User: The target is a bacterial VOC family protein: MTRRVIRLSETALVVRDHDEALAFYVGVLGFELVEDTELPGKRWVRIRAGGAGLVLRKATTEEQLARVGNQTGGSVLLFIETDDFTATHARLVAQGVRFVEAPRHEPFGTVAVCLDLYGNKIDLIEPRGRNSVEDRRE

The starting nanobody, numbered sequentially along its chain, is: EVQLVESGGGLVQPGGSLTLSCAASGSISILNWMAWYRQAPGKKRELVAGINIYGSPYYMDSVKGRFTISRDNAKNSVYLQMNSLRAEDTAVYYCAALKLGENVAFYWGQGTLVTVSS

In silico complex, binder last:
């Protein structure tokens, strides 16, 4: 087996304010708060869900503020997998998360797009066939 | 248009206990994350404890085992039970809440002073 020397550990999420973003990502989505450290001239905030991490970058310039809620120009920013779409979707709806479509049942899984606190698109998906036994008739 | 009103702050001796309360009023909407922050003189505000609508809590490391956060969703209230208080717990404590739904907003209370001193 060849061991890779390079690994993507985190990507950035542009936020208006760290505390409101933590309230959504940790409090609503259930991400883990990994680090919240005061450094000279900045606040270093890292969150994680499973193996994937986000660094919360506070917008300070006009260009950065324009990207809050619009980091991908209207495309999906985050792809979040769940092992139970029905329960997770119901929980997020009850918590006030806005879904921009009804759940879709696709060959690759059950999916629906929702919005984070800023309007960034999140694709919530339960992959088909993950941890499941293949249907004998297929 | 959500107001958060804290109460329960005061002067307490080291090793003592104090309960903070925060009641939300105003626009009827879903208050999801509710939390307590604190700010000591000359320091930046820090998240002490938070709790989601289902009662799952978060605590900063220095308060684990000493502080307990709880909420009463019917009263739109959050509580912080502080035990085994230390001088370094002295701060102004702020209630905060995330509102979701039609208007997404994050609200702060005006703060309540907790002083831990001999």
């Amino acid at each position: 087996m060849t061991r890779r020397v390079i690994r993507l550990s985190e990507t950035a999420l542009v936020v208006r304010d760290h505390d409101e973003a933590l309230a959504f990502y940790v409090g609503v989505l259930g991400f883990e708060l990994v680090e919240d450290t005061e450094l000279p001239g900045k606040r270093w905030v890292r969150i994680r869900a499973g193996g994937a991490g986000l660094v919360l970058r506070k917008a300070t310039t006009e260009e950065q503020l324009a990207r809050v809620g619009n980091q991908t120009g209207g495309s999906v920013l985050l792809f979040i997998e769940t092992d139970d779409f029905t329960a997770t979707h119901a929980r997020l709806v009850a918590q006030g998360v806005r879904f921009v479509e009804a759940p879709r049942h696709e060959p690759f899984g059950t999916v629906a797009v929702c919005l984070d606190l800023y309007g960034n698109k999140i694709d919530l998906i339960e992959p088909r066939g993950r941890n499941s036994v293949e249907d004998r008739r297929e | 248009e959500v107001q958060l009103v804290e109460s329960g702050g005061g002067l307490v001796q080291p090793g003592g206990s104090l309960t903070l309360s925060c009641a939300a009023s105003g626009s009827i909407s879903i208050l999801n994350w509710m939390a307590w922050y604190r700010q000591a003189p000359g320091k930046k505000r820090e998240l002490v404890a938070g709790i989601n609508i289902y009662g799952s809590p978060y605590y900063m490391d220095s308060v684990k085992g000493r502080f307990t956060i709880s909420r009463d969703n019917a009263k739109n209230s959050v509580y912080l039970q502080m035990n085994s208080l230390r001088a370094e717990d002295t701060a102004v404590y702020y209630c905060a809440a995330l509102k979701l739904g039609e208007n997404v907003a994050f609200y702060w209370g005006q703060g309540t002073l907790v002083t831990v001193s001999s």

However plausible, the structures and binding effects here are computed, not measured.

What does the binder substitution G101N do?

Advisor: G101, in CDR3, only grazes target G96. The calculation strongly disfavors this candidate and finds no reliable pose for it. The loop may need glycine's flexibility or small size. The starting design remains the current lead.

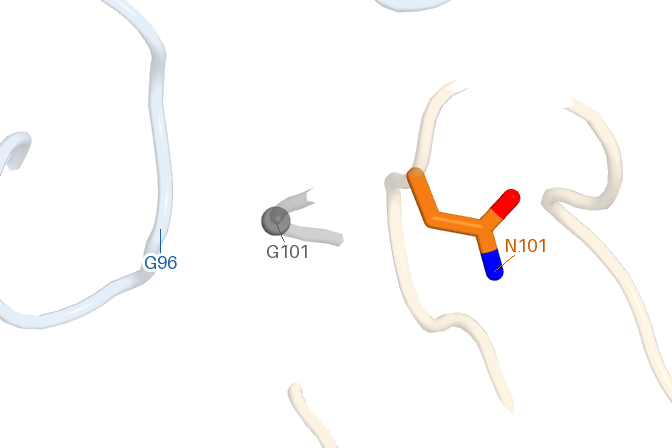
G101N is overlaid on the earlier pose near target G96, with the old residue gray, the new one orange and the target blue. Only one of the repeated predictions is pictured each time, with dashes for its possible hydrogen bonds; the text goes by what most predictions agree on, which may be fewer bonds.

User: What about L100Y, next door?

Advisor: L100 rests against target F24, V28 and G96. Tyrosine is heavily disfavored, and the binder cannot be placed with confidence. Its larger, polar-tipped ring may fit this nonpolar patch poorly.

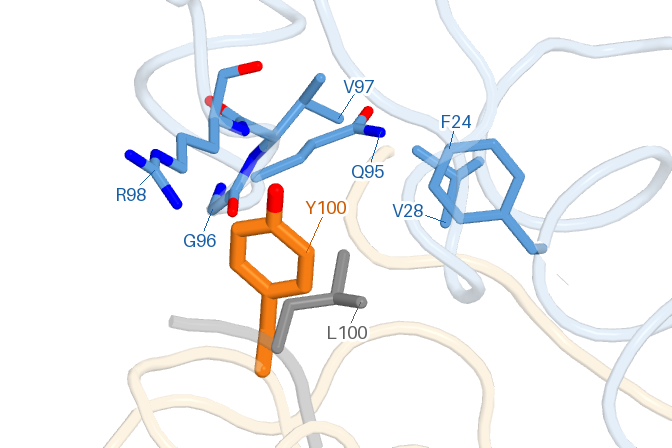
L100Y is superimposed on the earlier pose beside target F24, V28 and G96.

User: And F106K?

Advisor: F106, also in CDR3, lies across D19, E20 and A23 on a target helix. Lysine is disfavored by a wide margin and yields no dependable complex. Despite the nearby acids, a positive charge apparently cannot replace the ring's broad packing surface.

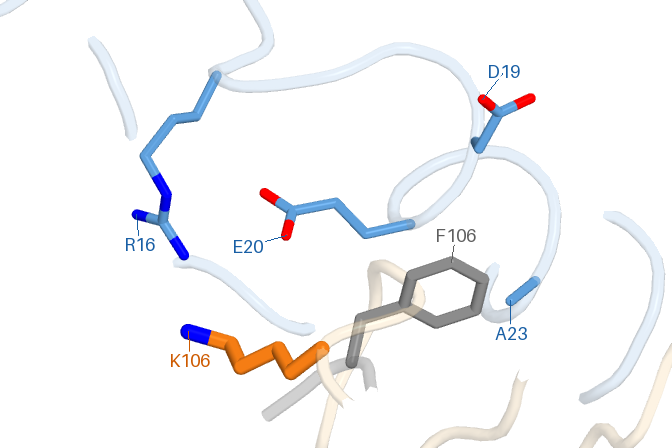
F106K is laid onto the earlier pose with target D19, E20 and A23.

User: How does L100G fare?

Advisor: This removes the side chain that meets target F24, V28 and G96. It is strongly disfavored, with no settled pose. Glycine probably gives up hydrophobic contact while loosening the loop.

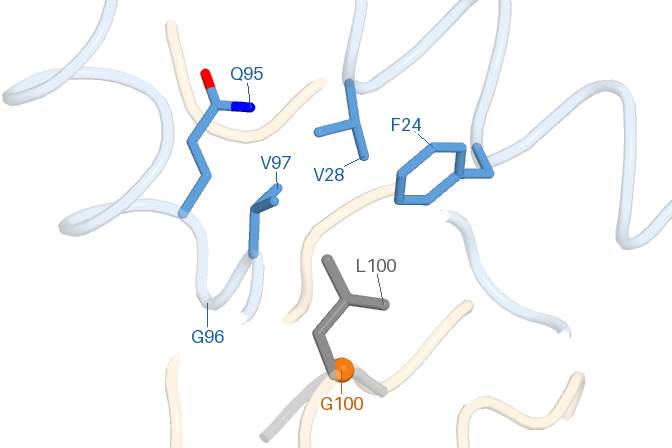
L100G is overlaid on the earlier pose near target F24, V28 and G96.

User: What happens with L98V?

Advisor: L98 in CDR3 contacts target A23 and F24. The calculation sharply disfavors valine, leaving the binder's placement uncertain. The shorter, beta-branched side chain may not reach the helix as leucine does.

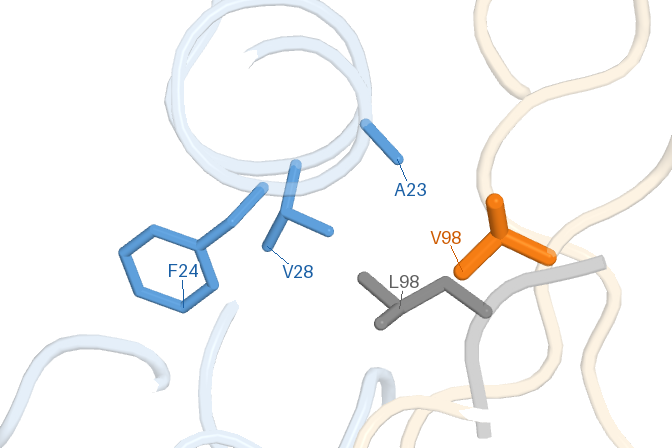
L98V appears with target A23, F24 and V28.

User: And L98I?

Advisor: This replaces the leucine against target A23 and F24 with its isomer. It too is strongly disfavored and has no trustworthy pose. Since size is preserved, shape seems to matter: both isoleucine and valine branch closer to the backbone than leucine.

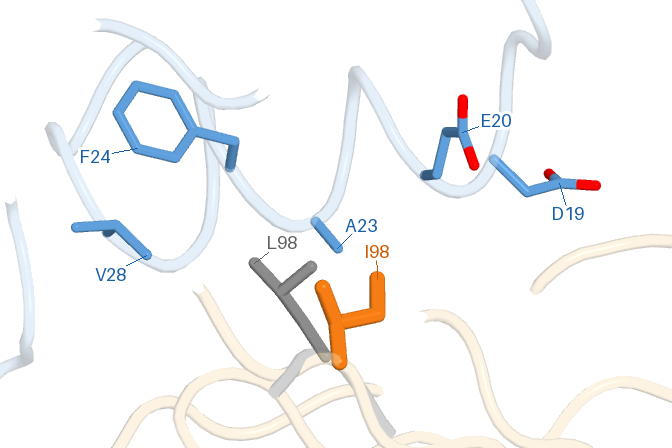
L98I is superimposed on the earlier pose beside target A23, F24 and V28.

User: What about L100G+V104F?

Advisor: L100 touches target F24, V28 and G96, while V104, further along CDR3, meets target L117. The pair is heavily disfavored, so the starting design still leads. No convincing complex emerges. Losing L100 could account for this alone, and V104F's own effect is unknown.

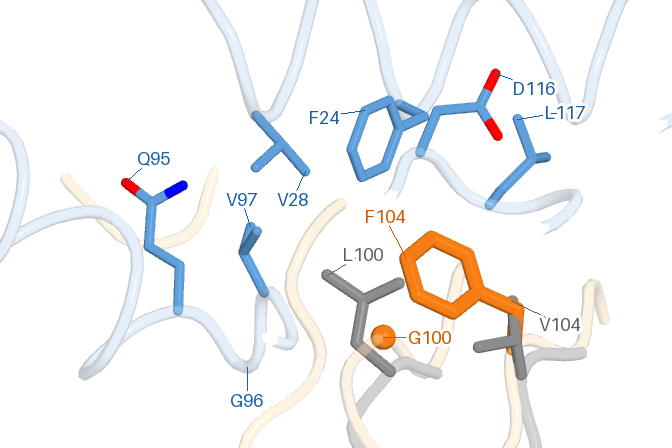
L100G+V104F is laid onto the earlier pose with target F24, V28, G96 and L117.

User: What does N32T do in CDR1?

Advisor: N32 sits against target V28 and Q95 and hydrogen-bonds to the Q95 backbone. Threonine is strongly disfavored, and the pose is unresolved. Its branch near the backbone may interfere with that bond's geometry.

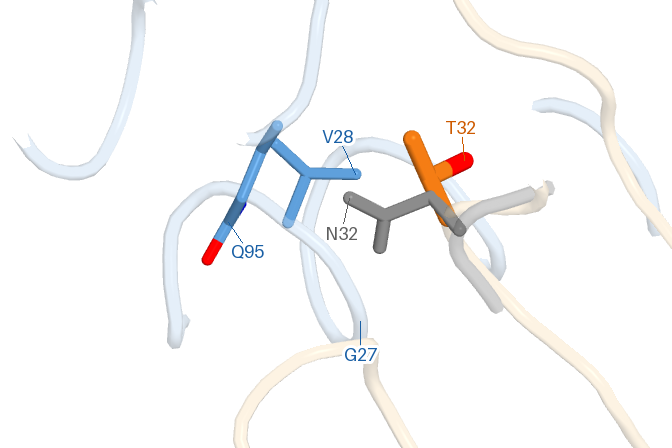
N32T is overlaid on the earlier pose near target G27, V28 and Q95.

User: And Y54L in CDR2?

Advisor: Y54 contacts target R91 and Q95 and hydrogen-bonds to the R91 backbone. The calculation favors leucine, making this candidate the current lead. L54 loses that bond but keeps both contacts and adds target A94, while binder N52 gains a hydrogen bond to target Q95. A smaller side chain may let CDR2 settle better against this helix.

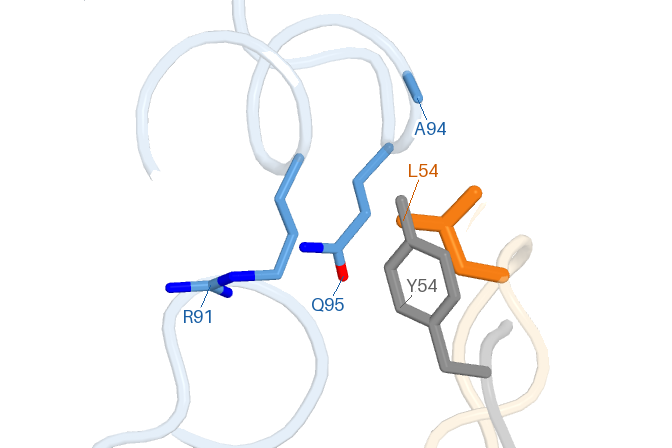
Y54L is shown with target R91, A94 and Q95.

User: With Y54L carried forward, what about I53R?

Advisor: I53, also in CDR2, leans on target Q95. Arginine is favored and joins the current lead. R53 only brushes target A94 and Q95, so the contacts do not explain the gain.

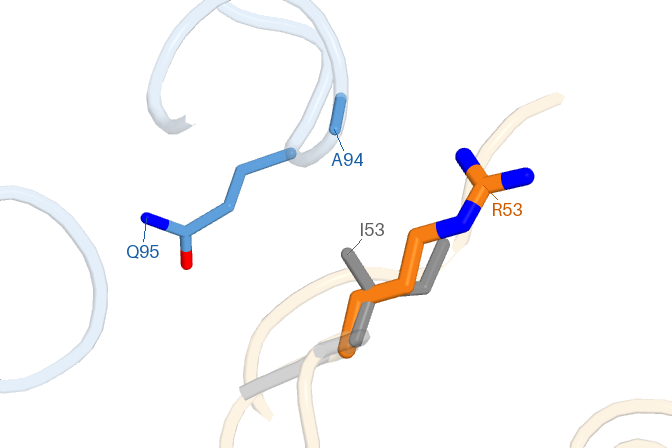
I53R appears beside target A94 and Q95.

User: How does L98V+L100G do on that background?

Advisor: Here L98 meets target A23 and F24, and L100 also touches F24. The calculation strongly disfavors the pair, and the current lead stands. The binder adopts a different pose, with V98 against target R91 and G100 skimming target G30. The two leucines probably help fix its orientation.

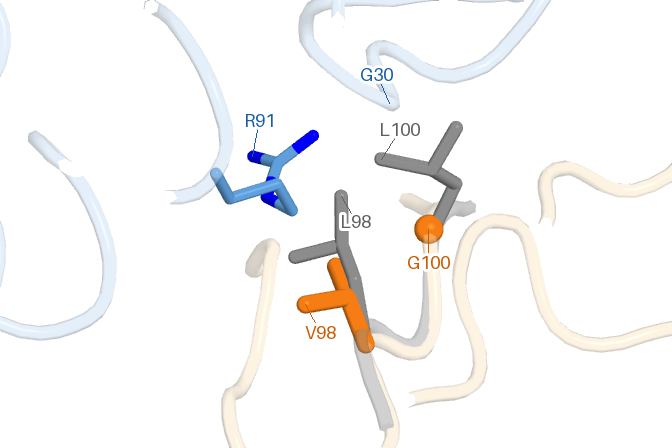
L98V+L100G is shown near target G30 and R91, with the old binder laid onto the new pose.

User: What about N32W?

Advisor: In the current lead, N32 hydrogen-bonds to the backbone of target Q95. Tryptophan is heavily disfavored and is not kept. It lies against target V28, Q95 and G96 without that bond, while binder K44 gains one to the backbone of target D36. The added contacts apparently cannot offset the bulk or the lost bond.

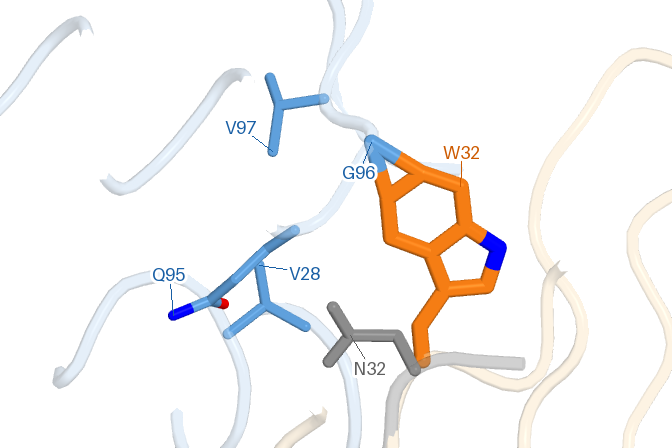
N32W is drawn with target V28, Q95 and G96.

User: And I30L+N32S?

Advisor: I30 in CDR1 has no consistent target contact, and N32 bonds to the target's Q95 backbone. This candidate is favored by the calculation and becomes the current lead. L30 reaches target G96, and S32 keeps the hydrogen bond while nestling against Q95. Binder L100 adds target V97, though binder N52 loses a bond to the target's G27 backbone. A closer fit along the target loop is plausible, but neither substitution can be credited alone.

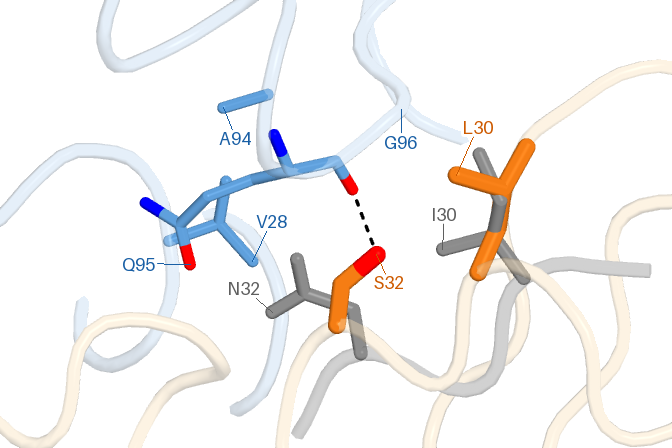
I30L+N32S appears with target V28, A94, Q95 and G96.

User: From there, what does S32N+E102P do?

Advisor: S32 touches target Q95 and bonds to its backbone, whereas E102 in CDR3 makes no lasting target contact. The pair is disfavored, leaving the current lead unchanged. N32 keeps only the bond, and P102 has no steady contact either. Binder Y37 and N52 gain hydrogen bonds to target D19 and G27, respectively, and L54 gains target A94, but L100 loses target V28, G96 and V97. That loss may outweigh the gains, and either substitution could be responsible.

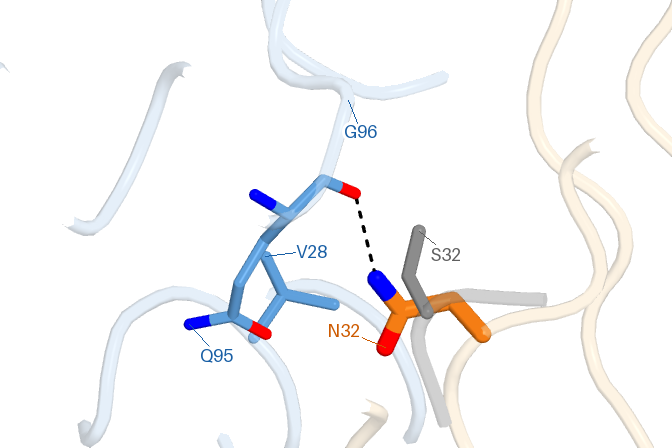
S32N is shown beside target V28, Q95 and G96.

User: How does L98V fare in the current lead?

Advisor: L98 still rests on target A23 and F24. Valine is again strongly disfavored, with no reliable placement. The CDR1 and CDR2 changes do not seem to relax the need for leucine's shape.

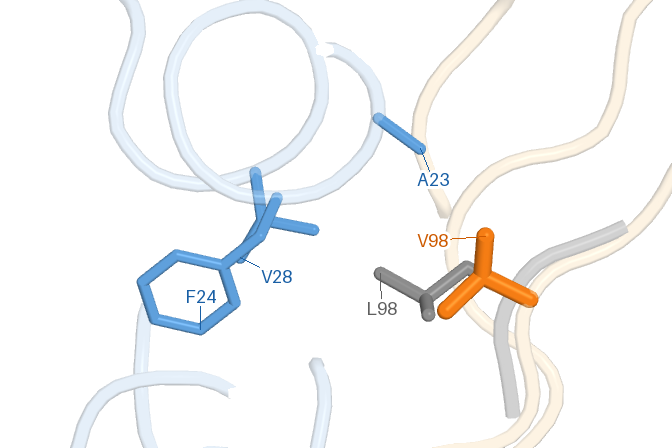
L98V is overlaid on the earlier pose near target A23, F24 and V28.

User: And L100G in the same lead?

Advisor: L100 now spans target F24, V28, G96 and V97. The calculation disfavors glycine by a large margin and settles on no clear pose. The leucine probably serves as a bridge between the target's helix and loop.

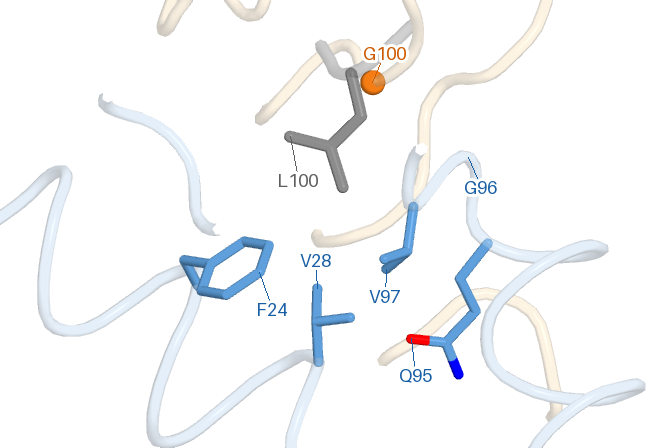
L100G is drawn with target F24, V28, G96 and V97.

User: Which candidate is best overall, and what does this target want from a binder?

Advisor: The best carries I30L+N32S+I53R+Y54L. It is strongly favored over the start, and its interface is predicted with confidence.

Its sequence is: EVQLVESGGGLVQPGGSLTLSCAASGSISLLSWMAWYRQAPGKKRELVAGINRLGSPYYMDSVKGRFTISRDNAKNSVYLQMNSLRAEDTAVYYCAALKLGENVAFYWGQGTLVTVSS

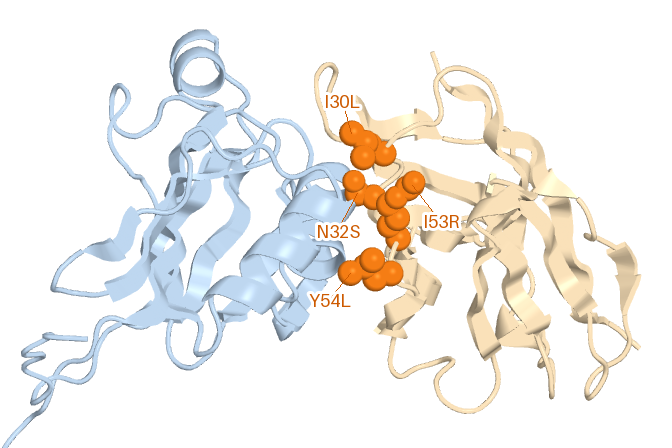
The whole complex shows the target in pale blue and the binder in pale orange, with side chains that differ from the start as orange spheres.

The predictions favor a hydrophobic CDR3 face of a particular shape: leucine at 98 against target A23 and F24, leucine at 100 across target F24, V28, G96 and V97, and phenylalanine at 106 over target D19, E20 and A23. Binder W33, Y37 and W108 also contact the target's D19 to G27 stretch, though no candidate varies them.

Around target Q95, they favor a small hydrogen-bonding serine at binder position 32, together with leucine at 30 against target G96. In CDR2 they prefer leucine to tyrosine at 54, against target R91 and Q95, and arginine at 53 for unclear reasons.

They argue against beta-branched residues at 98, glycine or tyrosine at 100, asparagine in place of G101, lysine at 106, and threonine or tryptophan at 32.